The surface this binder covered on its target, a pentapeptide repeat-containing protein from Arachidicoccus, was made almost entirely of loops. Leucines, serines, glycines and a histidine lay among lysines and acidic side chains, offering both nonpolar patches and charged partners. The binder was a minibinder of 63 residues.

Target sequence: MSEKIILDQQFEYLSQQSQGWPSEVNEFENCMFSNCNFKEADFSTLKFYECRFENCDLSLAKVEQTIFQQVQFEGCKLSGVLFDSCHPFALEISFADSKLDHSSFYALKMSKANFLNCSLRGVDFTGAQLKDARFTGSDLWEAKFDHTLLQKADFSGAIHYQINPEQNQIKGAVFSRDGLEGLLSIYQIKIVS

Starting binder: MTEEEKRENAIIELKIILQYLFRQIKRGGKIDFKSLIEEIEYYAKILEFLGEDLKELIEEVEK

The predicted pose of the binder on its target:
């Protein structure tokens, strides 16, 4: 059985149903997807190596057993994507200037992952391994951190996080002075200026 | 934005919120109902104005 691999291609202004979308493909290597409509796309079992997605809408895309290795998302909408269903093999993804509201990274191993200037509202990071990860400039309103490994993670410029230090590992993590309240919210204390 | 594009975007946004809500319920998570209800109402009104059957949409996401 032969594999269909797409190498070094650029795809612009397409959807998975577009005439220019390659059918019968298992794998994309060193490809760029720009301004594509992948809402509710079925990427199950597909393999992405060294790929970039720029200004794409991947809201509710299905990623069951999808392989992501060295994949970058910039300016993308990934709301509602359940990344915890992807294949764990060499998982490496990072995000910049993207909206990931209500997505899930439950129990994923994503040390050193970047979430730069992202909207992460309602994202589930329960049990995730995020040592040395960067959340710089991101909005974490109602993001869930529970039994999350956050050693040396960088939250500088991040806002609205609530992280219980008794339930998460935060040794060496970086927080802005004005965000320290987010580490104390579980205690329901009053803070005055 | 065309009327069809507005309908499709509202469907997607409502599915995202409903998927999140149902997952939180199943896992016993804490929910900020005030914020979620406001988002649900916003997109639900758009879809009702455009004639969509919200009952079927809700049932689809709940499965």
């Amino acid at each position: 059985m032969s594999e269909k691999i797409i190498l070094d291609q650029q795809f612009e202004y397409l959807s998975q149903q577009s005439q220019g979308w390659p059918s019968e493909v298992n794998e994309f290597e060193n490809c760029m997807f720009s301004n594509c409509n992948f809402k509710e796309a079925d990427f199950s079992t597909l393999k992405f190596y060294e790929c970039r997605f720029e200004n794409c809408d991947l809201s509710l895309a299905k990623v069951e057993q999808t392989i992501f290795q060295q994949v970058q998302f910039e300016g993308c909408k990934l709301s509602g994507v359940l990344f915890d269903s992807c294949h764990p093999f060499a998982l490496e993804i990072s995000f910049a200037d993207s909206k990931l509201d209500h997505s899930s990274f439950y129990a994923l191993k994503m040390s050193k992952a970047n979430f730069l200037n992202c909207s992460l509202r309602g994202v589930d990071f329960t049990g995730a391994q995020l040592k040395d990860a960067r959340f710089t400039g991101s909005d974490l309103w109602e993001a869930k951190f529970d039994h999350t490994l956050l050693q040396k993670a960088d939250f500088s410029g991040a806002i609205h996080y609530q992280i219980n230090p008794e339930q998460n590992q935060i040794k060496g993590a970086v927080f802005s002075r004005d965000g320290l309240e987010g580490l104390l919210s579980i205690y329901q204390i009053k803070i005055v200026s | 934005m065309t009327e069809e594009e507005k309908r499709e975007n509202a469907i997607i946004e409502l599915k995202i919120i409903l998927q999140y809500l149902f997952r939180q319920i199943k896992r016993g998570g804490k929910i900020d109902f005030k914020s979620l209800i406001e988002e649900i109402e916003y997109y639900a009104k758009i879809l009702e104005f455009l004639g969509e059957d919200l009952k079927e949409l809700i049932e689809e996401v709940e499965k």

Nothing here was measured in an experiment; every structure and binding effect was a computational prediction.

At the start, the binder's first helix made most of the contacts. Its I12, K15 and I16 gathered around target L60, while Q19 and R23 rested on target L82. Each round tested substitutions against the reference, the best design up to that point.

Round 1 tried S35K in the second helix. With it included, the binder was predicted to track the reference closely. The serine had no consistent partner, and the lysine brought its positive charge near target R121. Like charges offered no attraction, though no clear penalty appeared either, and the serine stayed.

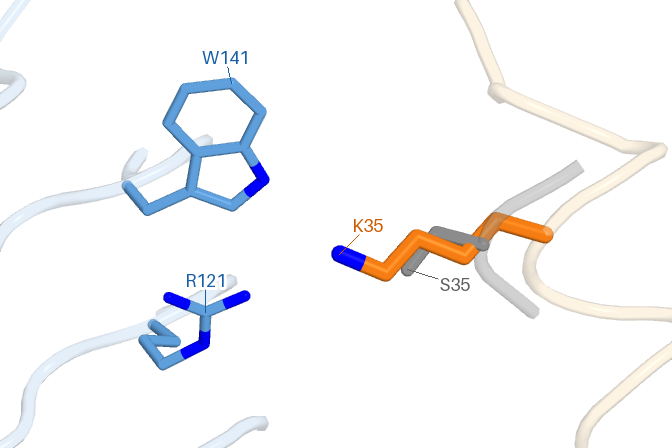
S35K near target R121 and W141, with the old side chain in gray, the new one in orange and target residues in blue. In every panel, a dashed line is a polar contact in that particular model; the text goes by what most predictions agree on, which may be fewer bonds.

Round 2 made Q19A+Y20L+E39K, and predicted affinity slipped. Binder Q19 had hydrogen-bonded to the backbone of target G80 and leaned on L82, while binder Y20 lay against target H102, which binder E39 only grazed. The variant could not be placed reliably on the target. Losing a hydrogen-bonding amide and an aromatic ring may have hurt, but the three effects could not be separated.

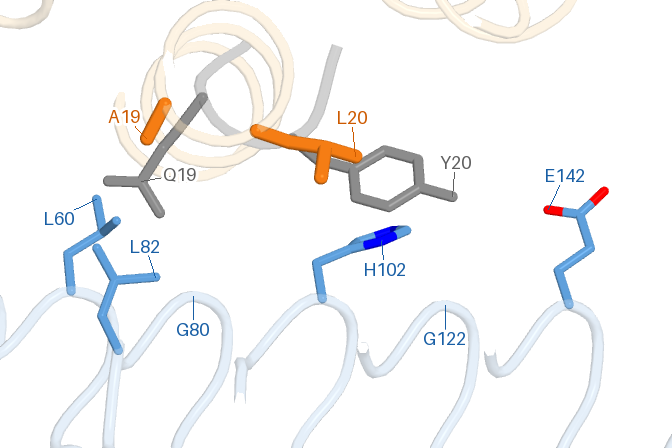
Q19A and Y20L with target G80, L82 and H102.

In round 3's K15V+Q19K variant, the modelled hold on the target was far weaker. Binder K15 had formed a salt bridge with target E40 while lying against L60. Valine could not supply that charge, and lysine was perhaps a poor stand-in for glutamine beside target G80. With no dependable bound structure, both explanations remained inferences.

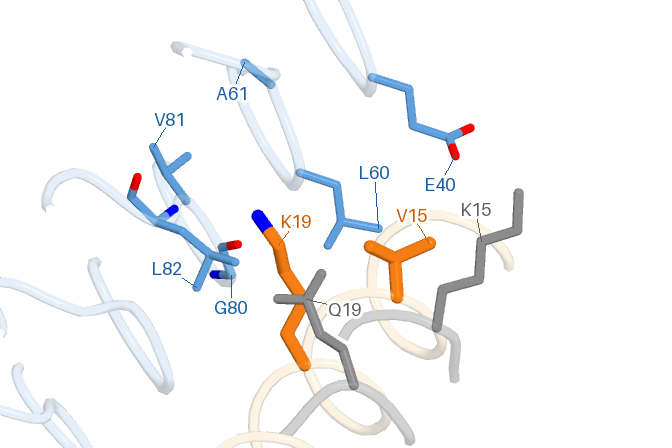
K15V+Q19K laid onto the earlier design's pose, beside target E40, L60, G80 and L82.

Round 4 introduced I12Q, and a binder carrying it was expected to fall far short of the reference. The isoleucine had nestled against target K39, E40 and L60, whereas the variant found no convincing binding position. Even charged residues have nonpolar stretches in their side chains, so this patch probably suited a hydrocarbon better than a polar amide.

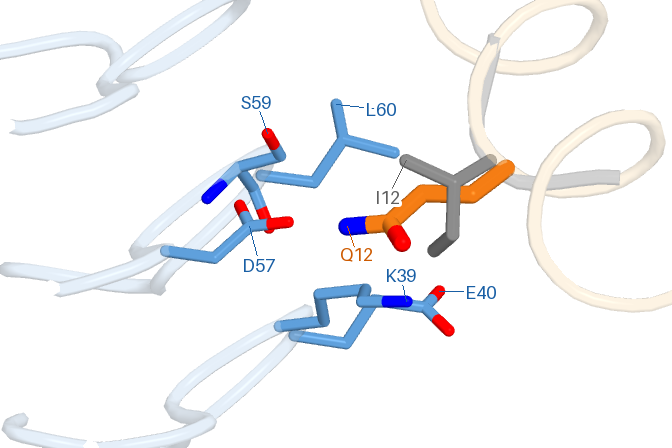
I12Q overlaid on the earlier design's pose, with target K39, E40 and L60.

When round 5 made K15I alone, computed affinity dropped sharply. Again the bound arrangement was uncertain. Isoleucine might have seemed a natural neighbor for target L60, but it could not pair with E40. Lysine likely served both, with its carbon chain on the leucine and its charged tip at the glutamate. The starting design remained the reference.

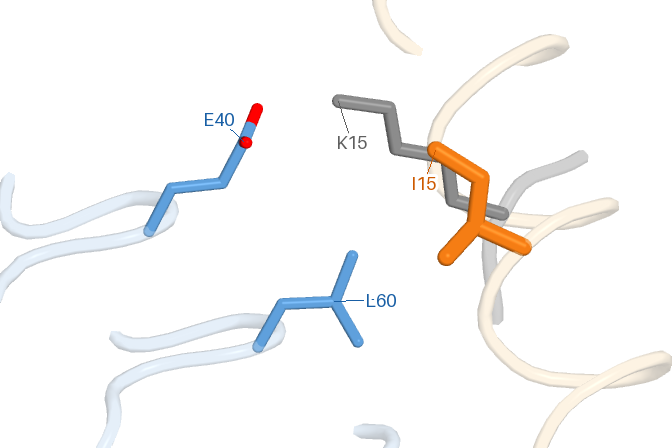
K15I beside target E40 and L60.

In the R23Y variant of round 6, the predicted hold was stronger. The arginine, in the first helix, had simply rested on target L82. Tyrosine kept that contact and also lay against target S104 and D124, hydrogen-bonding to both. A rigid ring tipped with a hydroxyl apparently suited this meeting of nonpolar and polar surfaces. R23Y joined the reference.

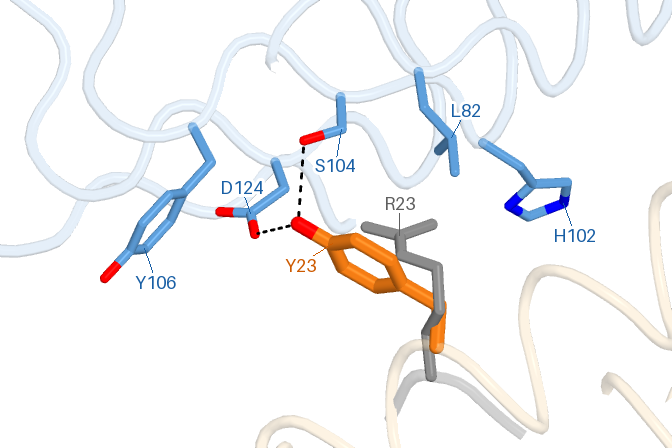
R23Y among target L82, S104 and D124.

Round 7 tested D32N in a binder loop, and with it the design was predicted to outbind the reference. The aspartate had sat near another negative charge, target E142. Asparagine, similar in size but neutral, hydrogen-bonded to it instead, plausibly turning repulsion into attraction. Binder N9 also gained a hydrogen bond to target K39, and D32N was kept.

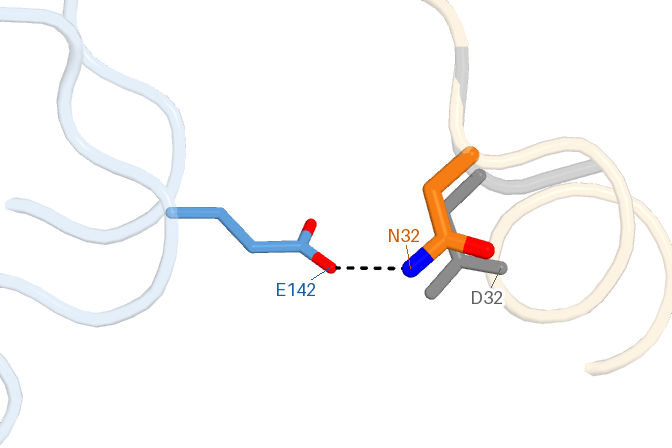
D32N next to target E142.

Where round 8 made S35R, modelled affinity was preserved. Unlike the serine, the arginine reached target E142 and formed a salt bridge. That new contact brought no clear benefit, perhaps because surface charges are already well accommodated by water. The reference did not change.

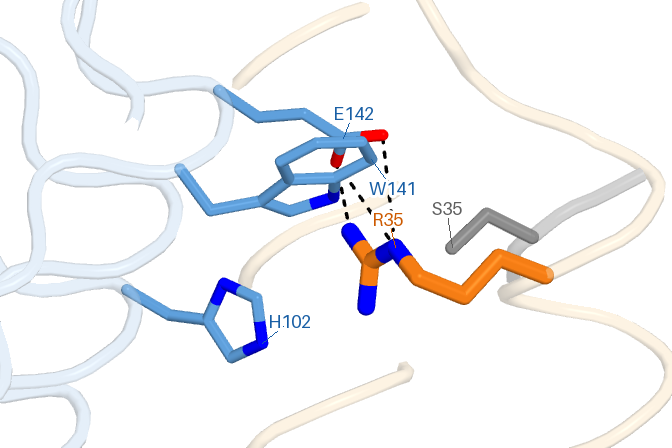
S35R with target H102, W141 and E142.

In round 9's N9Y+R27Y+N32H variant, the computed grip was weaker. Binder position 9 traded its hydrogen bond to target K39 for a glancing touch on K77. Binder R27, initially paired with target D124, had by now settled on Y106 with a salt bridge to D84, and tyrosine kept neither contact. Binder H32 still hydrogen-bonded to target E142. The losses at positions 9 and 27 seemed the likelier causes, though neither was tested alone.

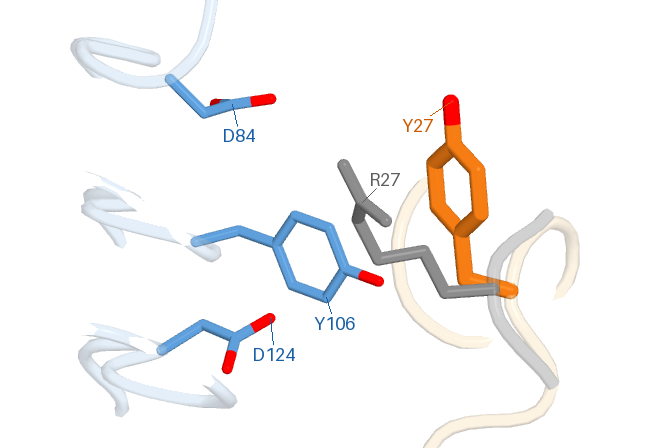
R27Y near target D84, Y106 and D124.

Round 10 combined E8W+K15R+Y20N, and with these the binder was expected to underperform the reference. Locally, little changed: binder W8 only brushed target K39, binder R15 retained target E40 and L60, and binder N20 still met target H102. Elsewhere, binder I12 lost target K39 and E40, and binder Y23 exchanged its hydrogen bond to target D124 for one to D84. The helix may have sat less favorably, but no single substitution could be blamed.

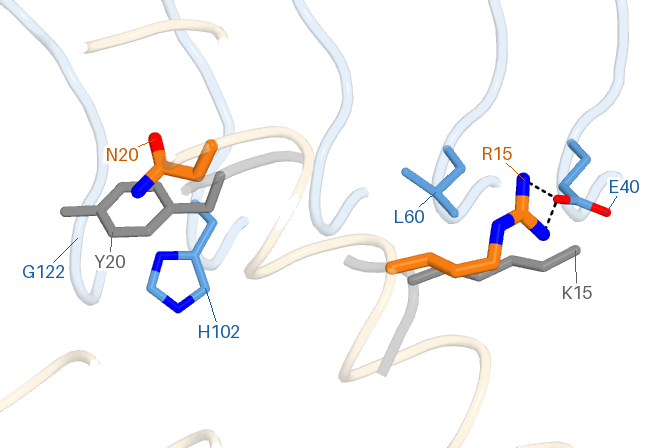
K15R and Y20N with target E40, L60, H102 and G122.

Round 11 made I16V+I17L+Q24H, and predicted affinity climbed. The smaller valine kept the isoleucine's partners, target L60, S79 and H102. Binder L17 and H24 lightly touched target H102 and D124 respectively, from positions that had lacked stable contacts. Binder K15 added packing against target E40, while binder N32 lost its hydrogen bond to target E142. These modest shifts did not clearly explain the gain, although a snugger fit was possible. All three substitutions were carried forward.

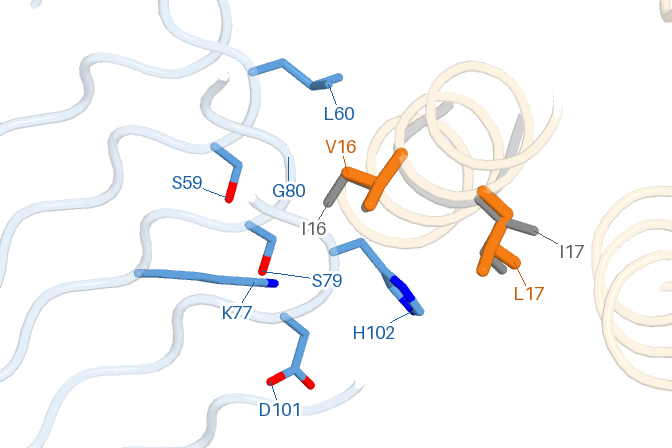
I16V and I17L facing target L60, S79 and H102.

In round 12's K63N variant, the modelled hold was essentially unchanged. Neither lysine nor asparagine engaged the target from the binder's C-terminal end, which probably explained the indifference. The reference kept its lysine.

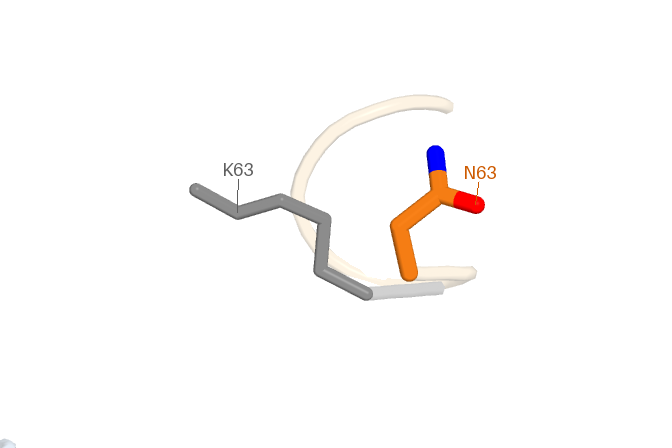
K63N, with no target residue near enough to draw.

Round 13 brought I12M+Y23W, and with this pair the binder was predicted to trail the reference. Methionine retained the isoleucine's partners and added target S59. Tryptophan lay against target L82, Y106 and D124 but lacked the tyrosine's hydrogen bonds to S104 and D124. The missing hydroxyl was a reasonable suspect, although the more flexible methionine could also have carried a cost.

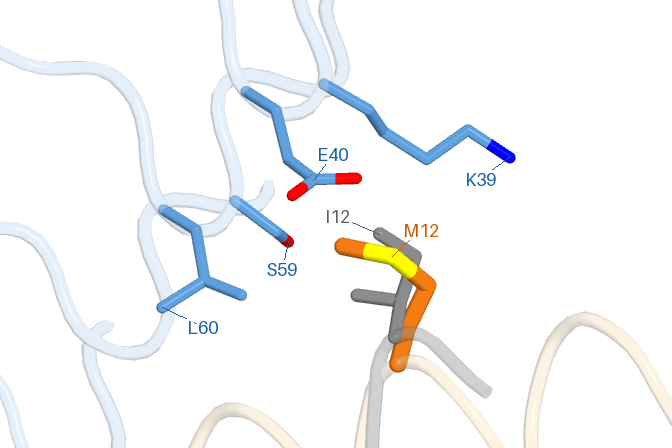
I12M against target K39, E40, S59 and L60.

Where round 14 made V16Y, computed affinity fell. The tyrosine kept the valine's contacts and added target G80, and new hydrogen bonds appeared elsewhere. However, binder E13 lost its salt bridge to target K77, and binder K15 lost its packing against target E40. The bulky ring may have nudged this stretch of helix away from its charged partners.

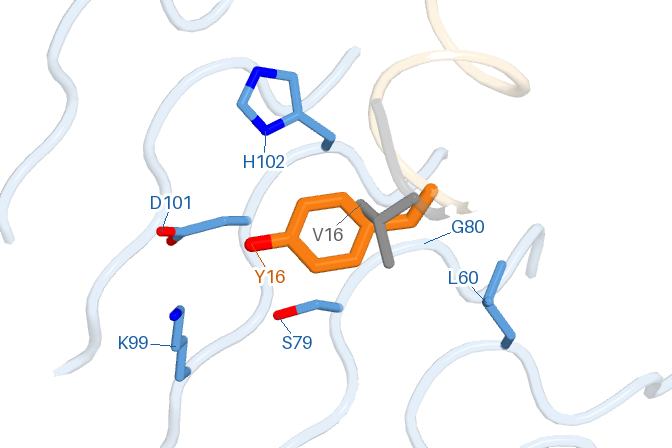
V16Y among target L60, S79, G80 and H102.

In the E13D+V16L variant of round 15, the predicted hold was weaker. Binder E13 had been forming salt bridges with target K77 and K99, and aspartate, one carbon shorter, held neither. Leucine met the same residues as valine, but binder K15 came off target L60. Too little reach at position 13, extra bulk at 16, or both could have been responsible.

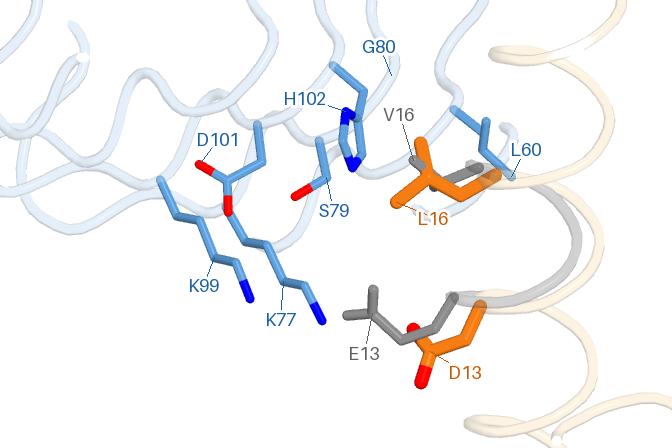
E13D+V16L with target L60, K77, K99 and H102.

Round 16 tried G29S+S35R, and with both included the binder was expected to outbind the reference. Binder loop position 29 only skimmed target K144, before and after. Binder R35 formed a salt bridge with target E142 and this time also packed against it. The arginine may have mattered more now that binder N32 no longer bonded to that glutamate, or the serine may have steadied the loop. Since S35R alone had been neutral in an earlier reference, neither could take sole credit. Both were kept.

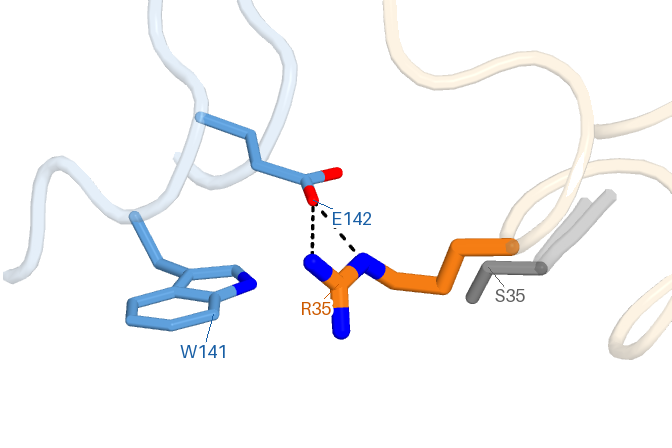
S35R beside target W141 and E142.

That design was the best overall, carrying I16V+I17L+R23Y+Q24H+G29S+D32N+S35R. It was predicted to bind far better than the start, with a confidently modelled interface.

Final binder: MTEEEKRENAIIELKVLLQYLFYHIKRGSKINFKRLIEEIEYYAKILEFLGEDLKELIEEVEK

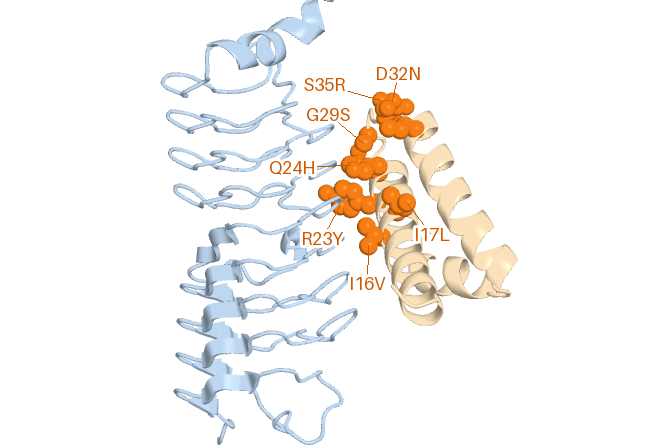
The whole final complex, with the target in pale blue, the binder in pale orange and side chains that differ from the start as orange spheres.

For this target, the predictions favored an interface carried by the binder's first helix. Around target L60, they preferred a nonpolar isoleucine at binder position 12, a lysine at 15 that also reached target E40, and a compact side chain such as valine at 16. Glutamate at 13 had the length to pair with target K77 and K99. Farther along, the favored design used glutamine at 19 to bond with the backbone of target G80, tyrosine at 20 against target H102, tyrosine at 23 to hydrogen-bond with target S104 and D124, and arginine at 27 for target D84 and Y106. Near target E142, it placed a neutral residue at binder position 32 and arginine at 35, the latter helping only in a design that also had serine at 29.

The predictions argued against a polar amide at binder position 12, a purely nonpolar residue at 15, a large ring at 16 and a negative charge at 32. More tentatively, because these substitutions came in groups, they also disfavored shortening E13 or replacing Q19, Y20, Y23 or R27.